The starting design is a 113-residue nanobody directed at an anti-sigma factor antagonist from Dactylosporangium.

Target sequence: MNSDRRSGSGLTITAAAGPGGVVLVASGALDYHSSEHFAAAVNEAFADGAAELVAELSALSYCDSSGVAALVRAHKQAMREGRRFVVRNPDTTLSRVLALTGLDSVLTIEH

Starting nanobody: DVQLQASGGGSVQAGGSLRLSCVASQNITGILFPGWYRQVPGSQRERVALILHDFSLYAGSVEGRFTISRDNAKNSIYLQMNNLKPEDSAVYYCRAIPGDAYWGQGTQVTVSS

This is the structural model for those sequences.
């Protein structure tokens, strides 16, 4: 038993190779319970030398303010280390939040 | 939707300080993304400061000079503005809830050289 369903988070991250580095496919919830799990995955990918990290969100079912903060933190880390962080396929709700807050001028967003 | 009313603006000489307040019409404990924005006539509204759960994000032009904070007991969001410059002159607005299209009248800040 490597964890209870809720031992760390409701977030599942699968790492895959991408053209410029790593794609982290996120499913479930990115929230205050899971934000450290996401941050750890980001740190690991950059420590392994990825020049570009893509957070693929097409399977993400929930993202709250802690989740948005986690995305912004990943972006800021990428900038500090001379790397690229991309948010791919945010849902309509998340896209609206990013637009209303002006974070869509900070984050690199792809569809 | 929560209504937010900004106040505390005024005229000040360059190098001075102002503290803006934003009072919510309802309890703000669950408010997501408290933020301050500013606009000069003829320009688009610019994000100045934003609270993102466990840290704050600032426009580059104000970083190190402005501090956003919240006080849930007073249903208030604040912007402490230090070392003000003429280019900080604008109408300042607060906002907090995603999907809230109402900006209110804001509060005018005028910084003279």
């Amino acid at each position: 038993m490597n964890s209870d369903r809720r031992s760390g988070s409701g977030l599942t991250i699968t790492a895959a190779a991408g053209p410029g580095g790593v794609v982290l496919v996120a499913s479930g919830a990115l929230d205050y319970h899971s934000s450290e799990h996401f941050a750890a995955a980001v740190n690991e990918a950059f420590a392994d030398g990825a020049a570009e990290l893509v957070a693929e969100l097409s399977a993400l079912s929930y993202c709250d303010s802690s989740g948005v903060a986690a995305l912004v933190r990943a972006h800021k880390q990428a900038m500090r280390e001379g790397r690229r962080f991309v948010v791919r396929n945010p849902d309509t709700t998340l896209s609206r939040v990013l637009a209303l807050t002006g974070l869509d001028s900070v984050l690199t967003i792809e569809h | 939707d929560v209504q937010l009313q900004a106040s505390g603006g005024g005229s000040v000489q360059a190098g001075g300080s102002l503290r803006l307040s934003c009072v919510a019409s309802q309890n703000i404990t669950g408010i997501l993304f408290p933020g301050w924005y500013r606009q000069v006539p003829g320009s688009q509204r610019e994000r100045v400061a934003l609270i993102l759960h466990d840290f704050s994000l600032y426009a580059g032009s104000v970083e190190g000079r402005f501090t956003i904070s919240r006080d849930n007991a007073k249903n208030s969001i604040y912007l402490q503005m230090n070392n003000l410059k003429p280019e900080d002159s604008a109408v300042y607005y607060c906002r907090a809830i995603p999907g809230d299209a109402y900006w209110g009248q804001g509060t005018q800040v005028t910084v003279s050289s």

Structures and binding outcomes here are all computed, with nothing measured. Numbering is sequential along each chain rather than by an antibody scheme, and residues belong to the binder unless marked as the target's.

The nanobody sits against a mostly helical surface. Phe33 in CDR1 lies against target Ser65, Val68, Val97 and Thr101, and framework Arg47 hydrogen-bonds to that threonine's backbone. In CDR2, Leu50 meets target Thr101 and Leu103, Leu52 meets target Val72, and Phe55 covers target Ala69, Val72 and Arg73. His53 hydrogen-bonds to target Ser66, and Asp54 forms a salt bridge with target Arg73.

## Step 1: positions 52, 55 and 98

With Leu52 to Val, Phe55 to Glu and Pro98 to Asn, the predicted hold on the target tightens. Val52 keeps target Val72 and adds target Val68, Ala69 and Leu103. Glu55 forms salt bridges with target Arg73 and Lys76, whose charges suit a carboxylate, while Asn98 makes no lasting contact. No single edit can take the credit, and all three enter the working design.

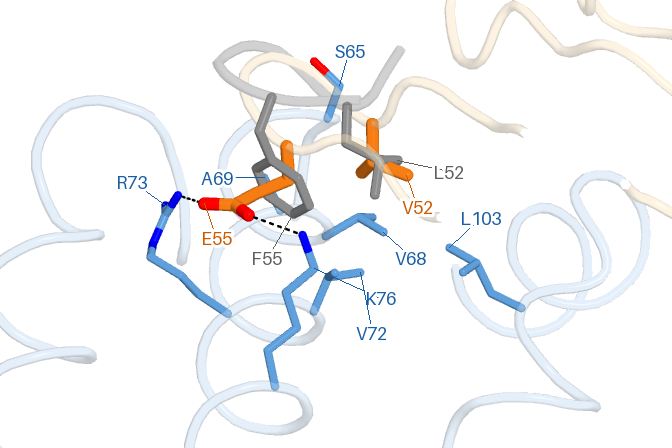
Phe55 to Glu and Leu52 to Val near target Val72, Arg73 and Lys76, with old side chains gray, new ones orange and target residues blue. Here and below, any dashes link polar atoms that lie close in one sampled model; the discussion ignores those that don't recur across predictions.

## Step 2: positions 55 and 57

Once Glu55 to Tyr and Leu57 to Ile are made, the nanobody is predicted to bind more loosely. Ile57 keeps leucine's partners, but tyrosine gives up the salt bridges to target Arg73 and Lys76, the likelier cost. Neither edit stays.

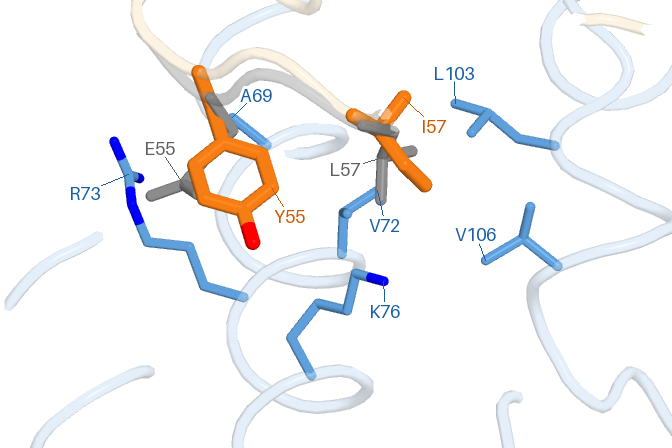
Glu55 to Tyr and Leu57 to Ile near target Val72, Arg73 and Lys76.

## Step 3: positions 34 and 100

Pro34 to Phe with Asp100 to Glu boosts predicted affinity. Neither position holds a contact before or after, so the gain has no direct explanation. Elsewhere, His53 moves its hydrogen bond from target Ser66 to Ser65, and Glu55 reaches target Val72. Both edits carry forward.

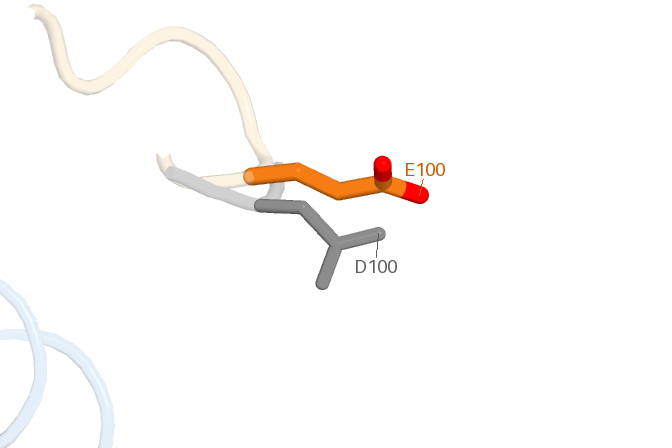
Asp100 to Glu, with no target residue near enough to draw.

## Step 4: positions 33 and 56

The variant with Phe33 to Thr and Ser56 to Gln is a weaker predicted binder than the working design. Gln56 preserves a backbone hydrogen bond to target Lys76. The small Thr33 only grazes target Ser65 and Thr101, and Val52 loses target Val72 and Leu103, suggesting poorer packing. Both edits are dropped.

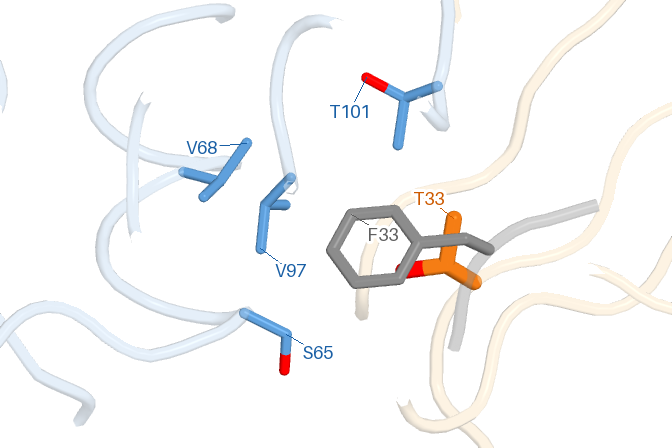
Phe33 to Thr near target Ser65 and Thr101.

## Step 5: positions 57 and 97

For Leu57 to Met with Ile97 to Leu, the computed verdict is much worse binding. Met57 trades target Lys76 for Val106, and Leu97 in CDR3 keeps target Leu100 but loses Thr101. Val52 slips off target Val72 and Leu103, and Arg47 loses a hydrogen bond to target Ser105. Both replacements are hydrophobic, so shape is probably at fault. Neither is kept.

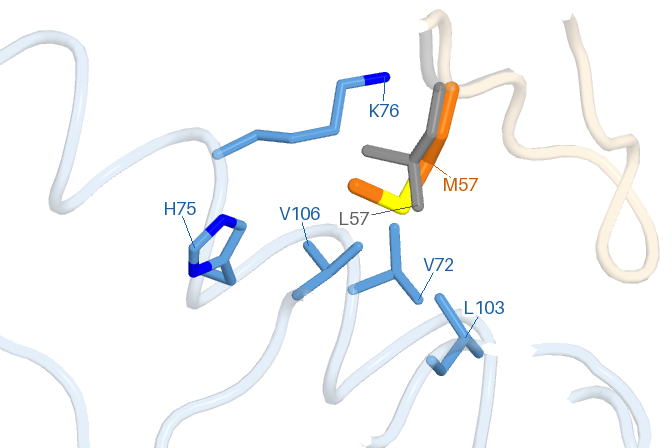
Leu57 to Met near target Val72, Lys76 and Val106.

## Step 6: positions 33 and 97

Predicted binding after Phe33 to Arg and Ile97 to Thr is far worse than the working design's. The complex cannot be placed reliably, leaving no contacts to read. Bringing a charge and a hydroxyl to a largely nonpolar patch may be the trouble. Both edits are discarded.

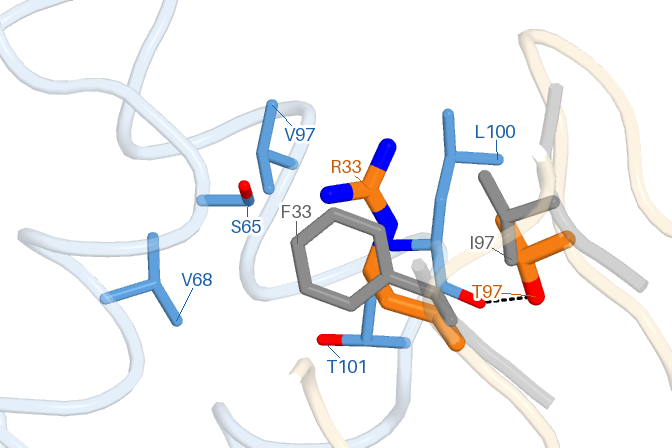
Phe33 to Arg and Ile97 to Thr, with target Val68, Leu100 and Thr101.

## Step 7: position 97

With Ile97 to Val, the modelled hold is about unchanged. Valine is also beta-branched and still meets target Leu100 and Thr101, so isoleucine's extra carbon seems dispensable. The working design keeps Ile97.

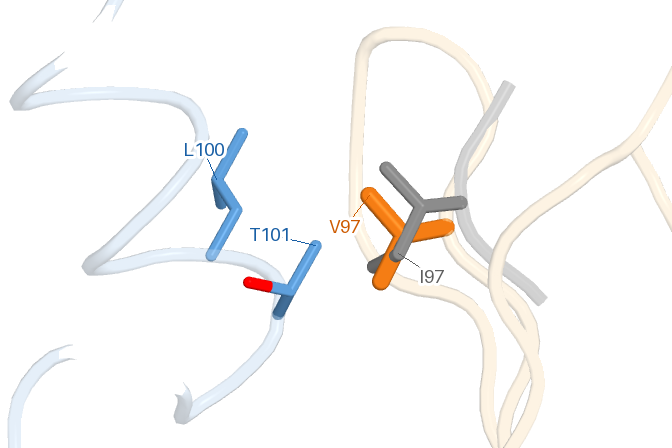
Ile97 to Val beside target Leu100 and Thr101.

## Step 8: positions 57 and 95

Once Leu57 to Met and Arg95 to Leu are made, the nanobody is expected to bind more loosely. Met57 leaves target Lys76 for Leu103 and Val106. Leu95 cannot replace arginine's hydrogen bond to the backbone of target Leu100, and a new one from Tyr37 to the backbone of target Thr101 apparently does not compensate. Neither edit stays.

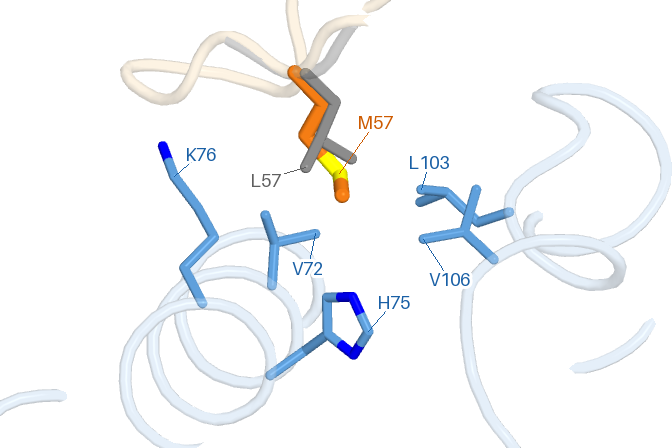
Leu57 to Met near target Lys76, Leu103 and Val106.

## Step 9: position 33

Phe33 to Trp compromises predicted affinity. The larger ring adds target Val68, Val97 and Leu103 to its contacts, yet Val52 loses target Val72. Tryptophan may crowd the neighbouring CDR2, so touching more of the target need not mean fitting better. Phe33 remains.

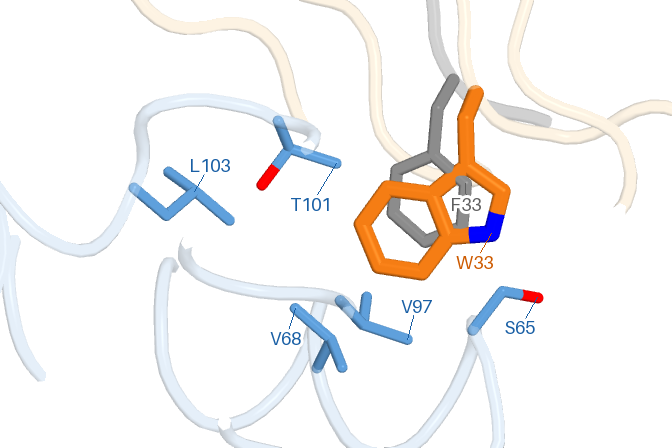
Phe33 to Trp near target Val68, Val97 and Leu103.

## Step 10: positions 54, 55 and 95

The variant with Asp54 to Thr, Glu55 to Leu and Arg95 to Ser is a far weaker predicted binder than the working design. Thr54 hydrogen-bonds to target Arg73, but the salt bridges to target Arg73 and Lys76 vanish, and Ser95 falls short of target Leu100. Lost charge pairing probably contributes, though the effects cannot be separated. All three are dropped.

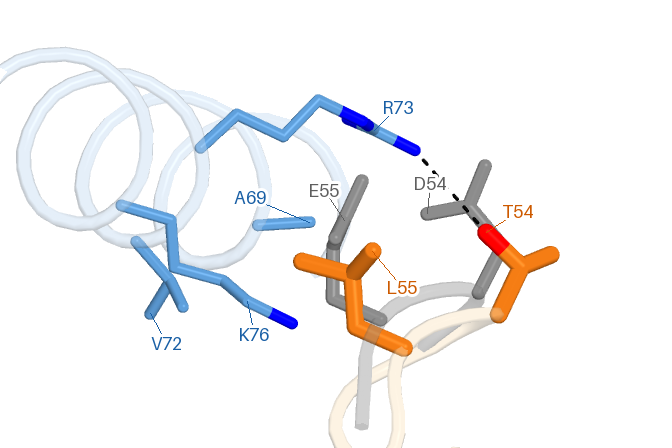
Glu55 to Leu and Asp54 to Thr near target Arg73 and Lys76.

## Step 11: position 56

For Ser56 to Thr, the computed verdict is improved binding. Both residues make the same backbone hydrogen bond to target Lys76, so contacts do not explain the gain. Threonine's branching may steady the local backbone. Thr56 joins the working design.

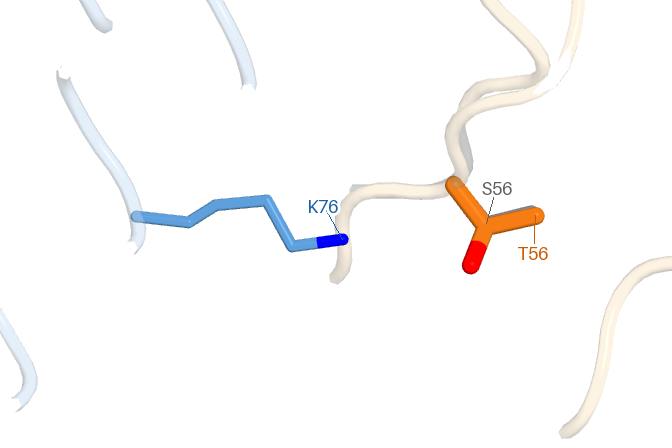
Ser56 to Thr beside target Lys76.

## Step 12: positions 33 and 53

Predicted binding after Phe33 to Ser and His53 to Thr falls far below the working design's. Ser33 only brushes target Thr101, position 53 loses its hydrogen bond to target Ser65, and Val52 leaves target Val72 and Leu103. Removing both rings probably leaves this region underfilled. Neither edit is kept.

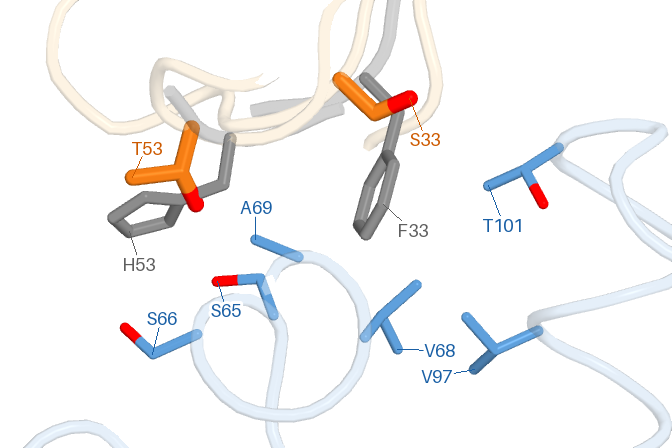
His53 to Thr and Phe33 to Ser near target Ser65, Ser66 and Thr101.

## Step 13: position 99

With Gly99 to Asp, the predicted hold loosens. Glycine's backbone hydrogen bond to target Arg96 disappears, and aspartate forms no salt bridge in its place. The loop may need a conformation that glycine adopts more easily. Gly99 stays.

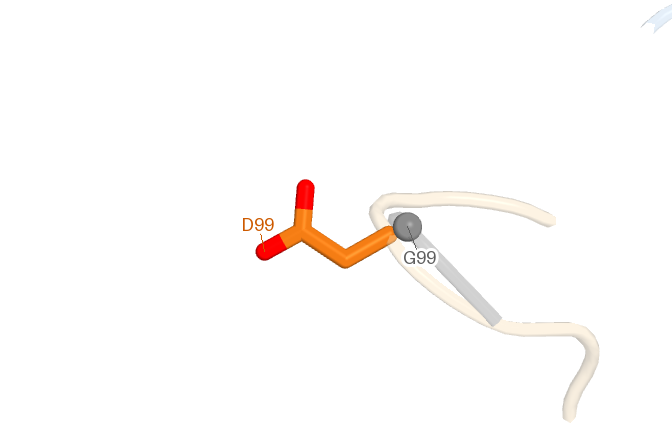
Gly99 to Asp, with no target residue close enough to show.

## Step 14: positions 33 and 55

Once Phe33 to Arg and Glu55 to Gln are made, the nanobody is predicted to bind much more loosely. No trustworthy arrangement emerges, as with Arg33 in step 6. That casts suspicion on arginine, but neutralising Glu55 could also hurt. Both edits are discarded.

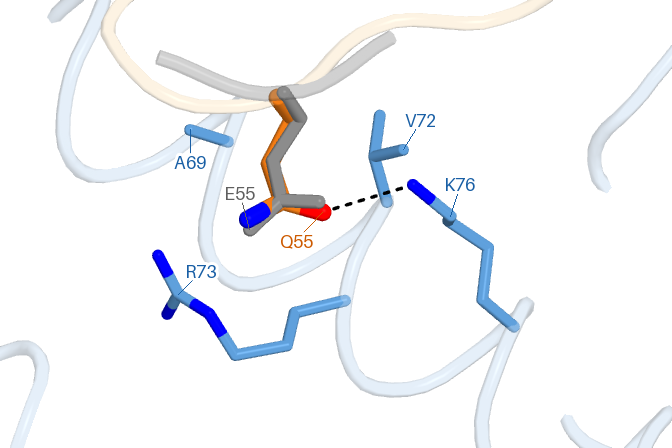
Glu55 to Gln, with target Arg73 and Lys76.

## Step 15: positions 33 and 97

Phe33 to Tyr with Ile97 to Val boosts predicted affinity. Tyr33 keeps target Ser65 and Thr101 and extends to target Val97, while the binder's own Val97 rests against target Leu100 and Thr101. Valine alone is about neutral in step 7, so tyrosine is the likelier contributor, perhaps adding reach without tryptophan's bulk. Both edits carry forward.

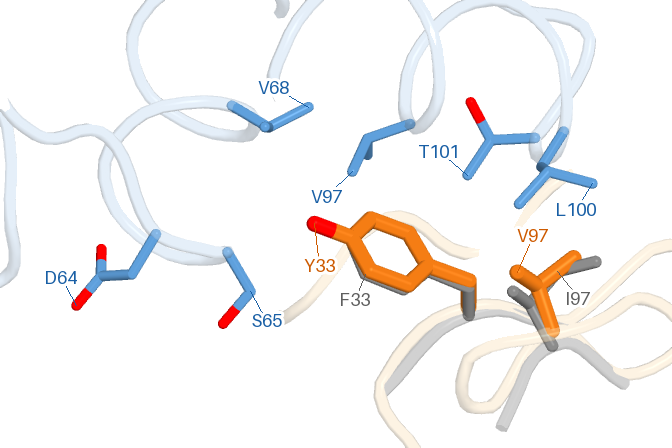
Phe33 to Tyr and Ile97 to Val near target Ser65, Val97, Leu100 and Thr101.

## Step 16: position 100

The Glu100 to Gln variant is predicted to bind about as well as the working design. Glutamate has no lasting contact and glutamine only skims target Leu100, so this charge seems to matter little. Glu100 remains.

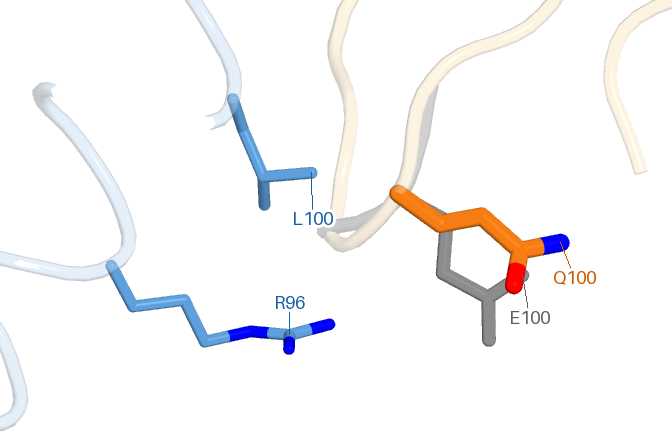
Glu100 to Gln near target Arg96 and Leu100.

## Step 17: positions 33 and 55

For Tyr33 to Phe with Glu55 to Asp, the computed verdict is much worse binding. Phe33 gives up target Val97. The shorter Asp55 keeps its salt bridges but loses target Ala69 and Val72, suggesting that length matters alongside charge, although the edits may share the blame. Neither stays.

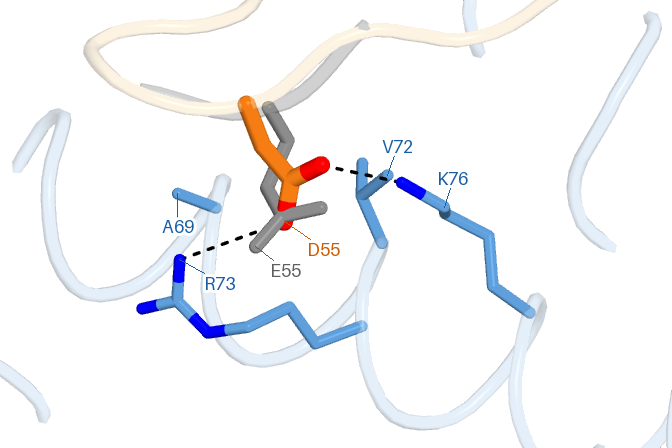
Glu55 to Asp near target Ala69, Val72, Arg73 and Lys76.

## What this target wants

The best design is the one from step 15, with a confidently modelled interface and far better predicted binding than the start. It carries Tyr33, Phe34, Val52, Glu55, Thr56, Val97, Asn98 and Glu100.

Final nanobody: DVQLQASGGGSVQAGGSLRLSCVASQNITGILYFGWYRQVPGSQRERVALIVHDETLYAGSVEGRFTISRDNAKNSIYLQMNNLKPEDSAVYYCRAVNGEAYWGQGTQVTVSS

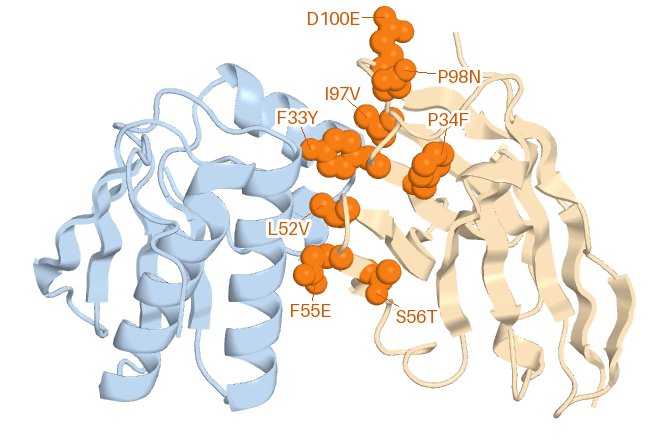
The final complex, with the target pale blue, the binder pale orange and side chains that differ from the start as orange spheres.

The predictions favor acids at 54 and 55 facing the basic patch of target Arg73 and Lys76, with glutamate's length at 55. They favor close hydrophobic packing from Leu50, Val52 and Leu57 across target Val68, Val72, Leu103 and Val106, tyrosine at 33, and valine or isoleucine at 97. Around that core, the preferred design keeps hydrogen bonds from His53 and Arg95, along with backbone hydrogen bonds at Thr56 and Gly99.

The predictions disfavor tryptophan at 33 and aspartate at 99. On the less direct evidence of combined edits, they also argue against small or positively charged residues at 33, methionine at 57, and removing the CDR2 acids, His53 or Arg95.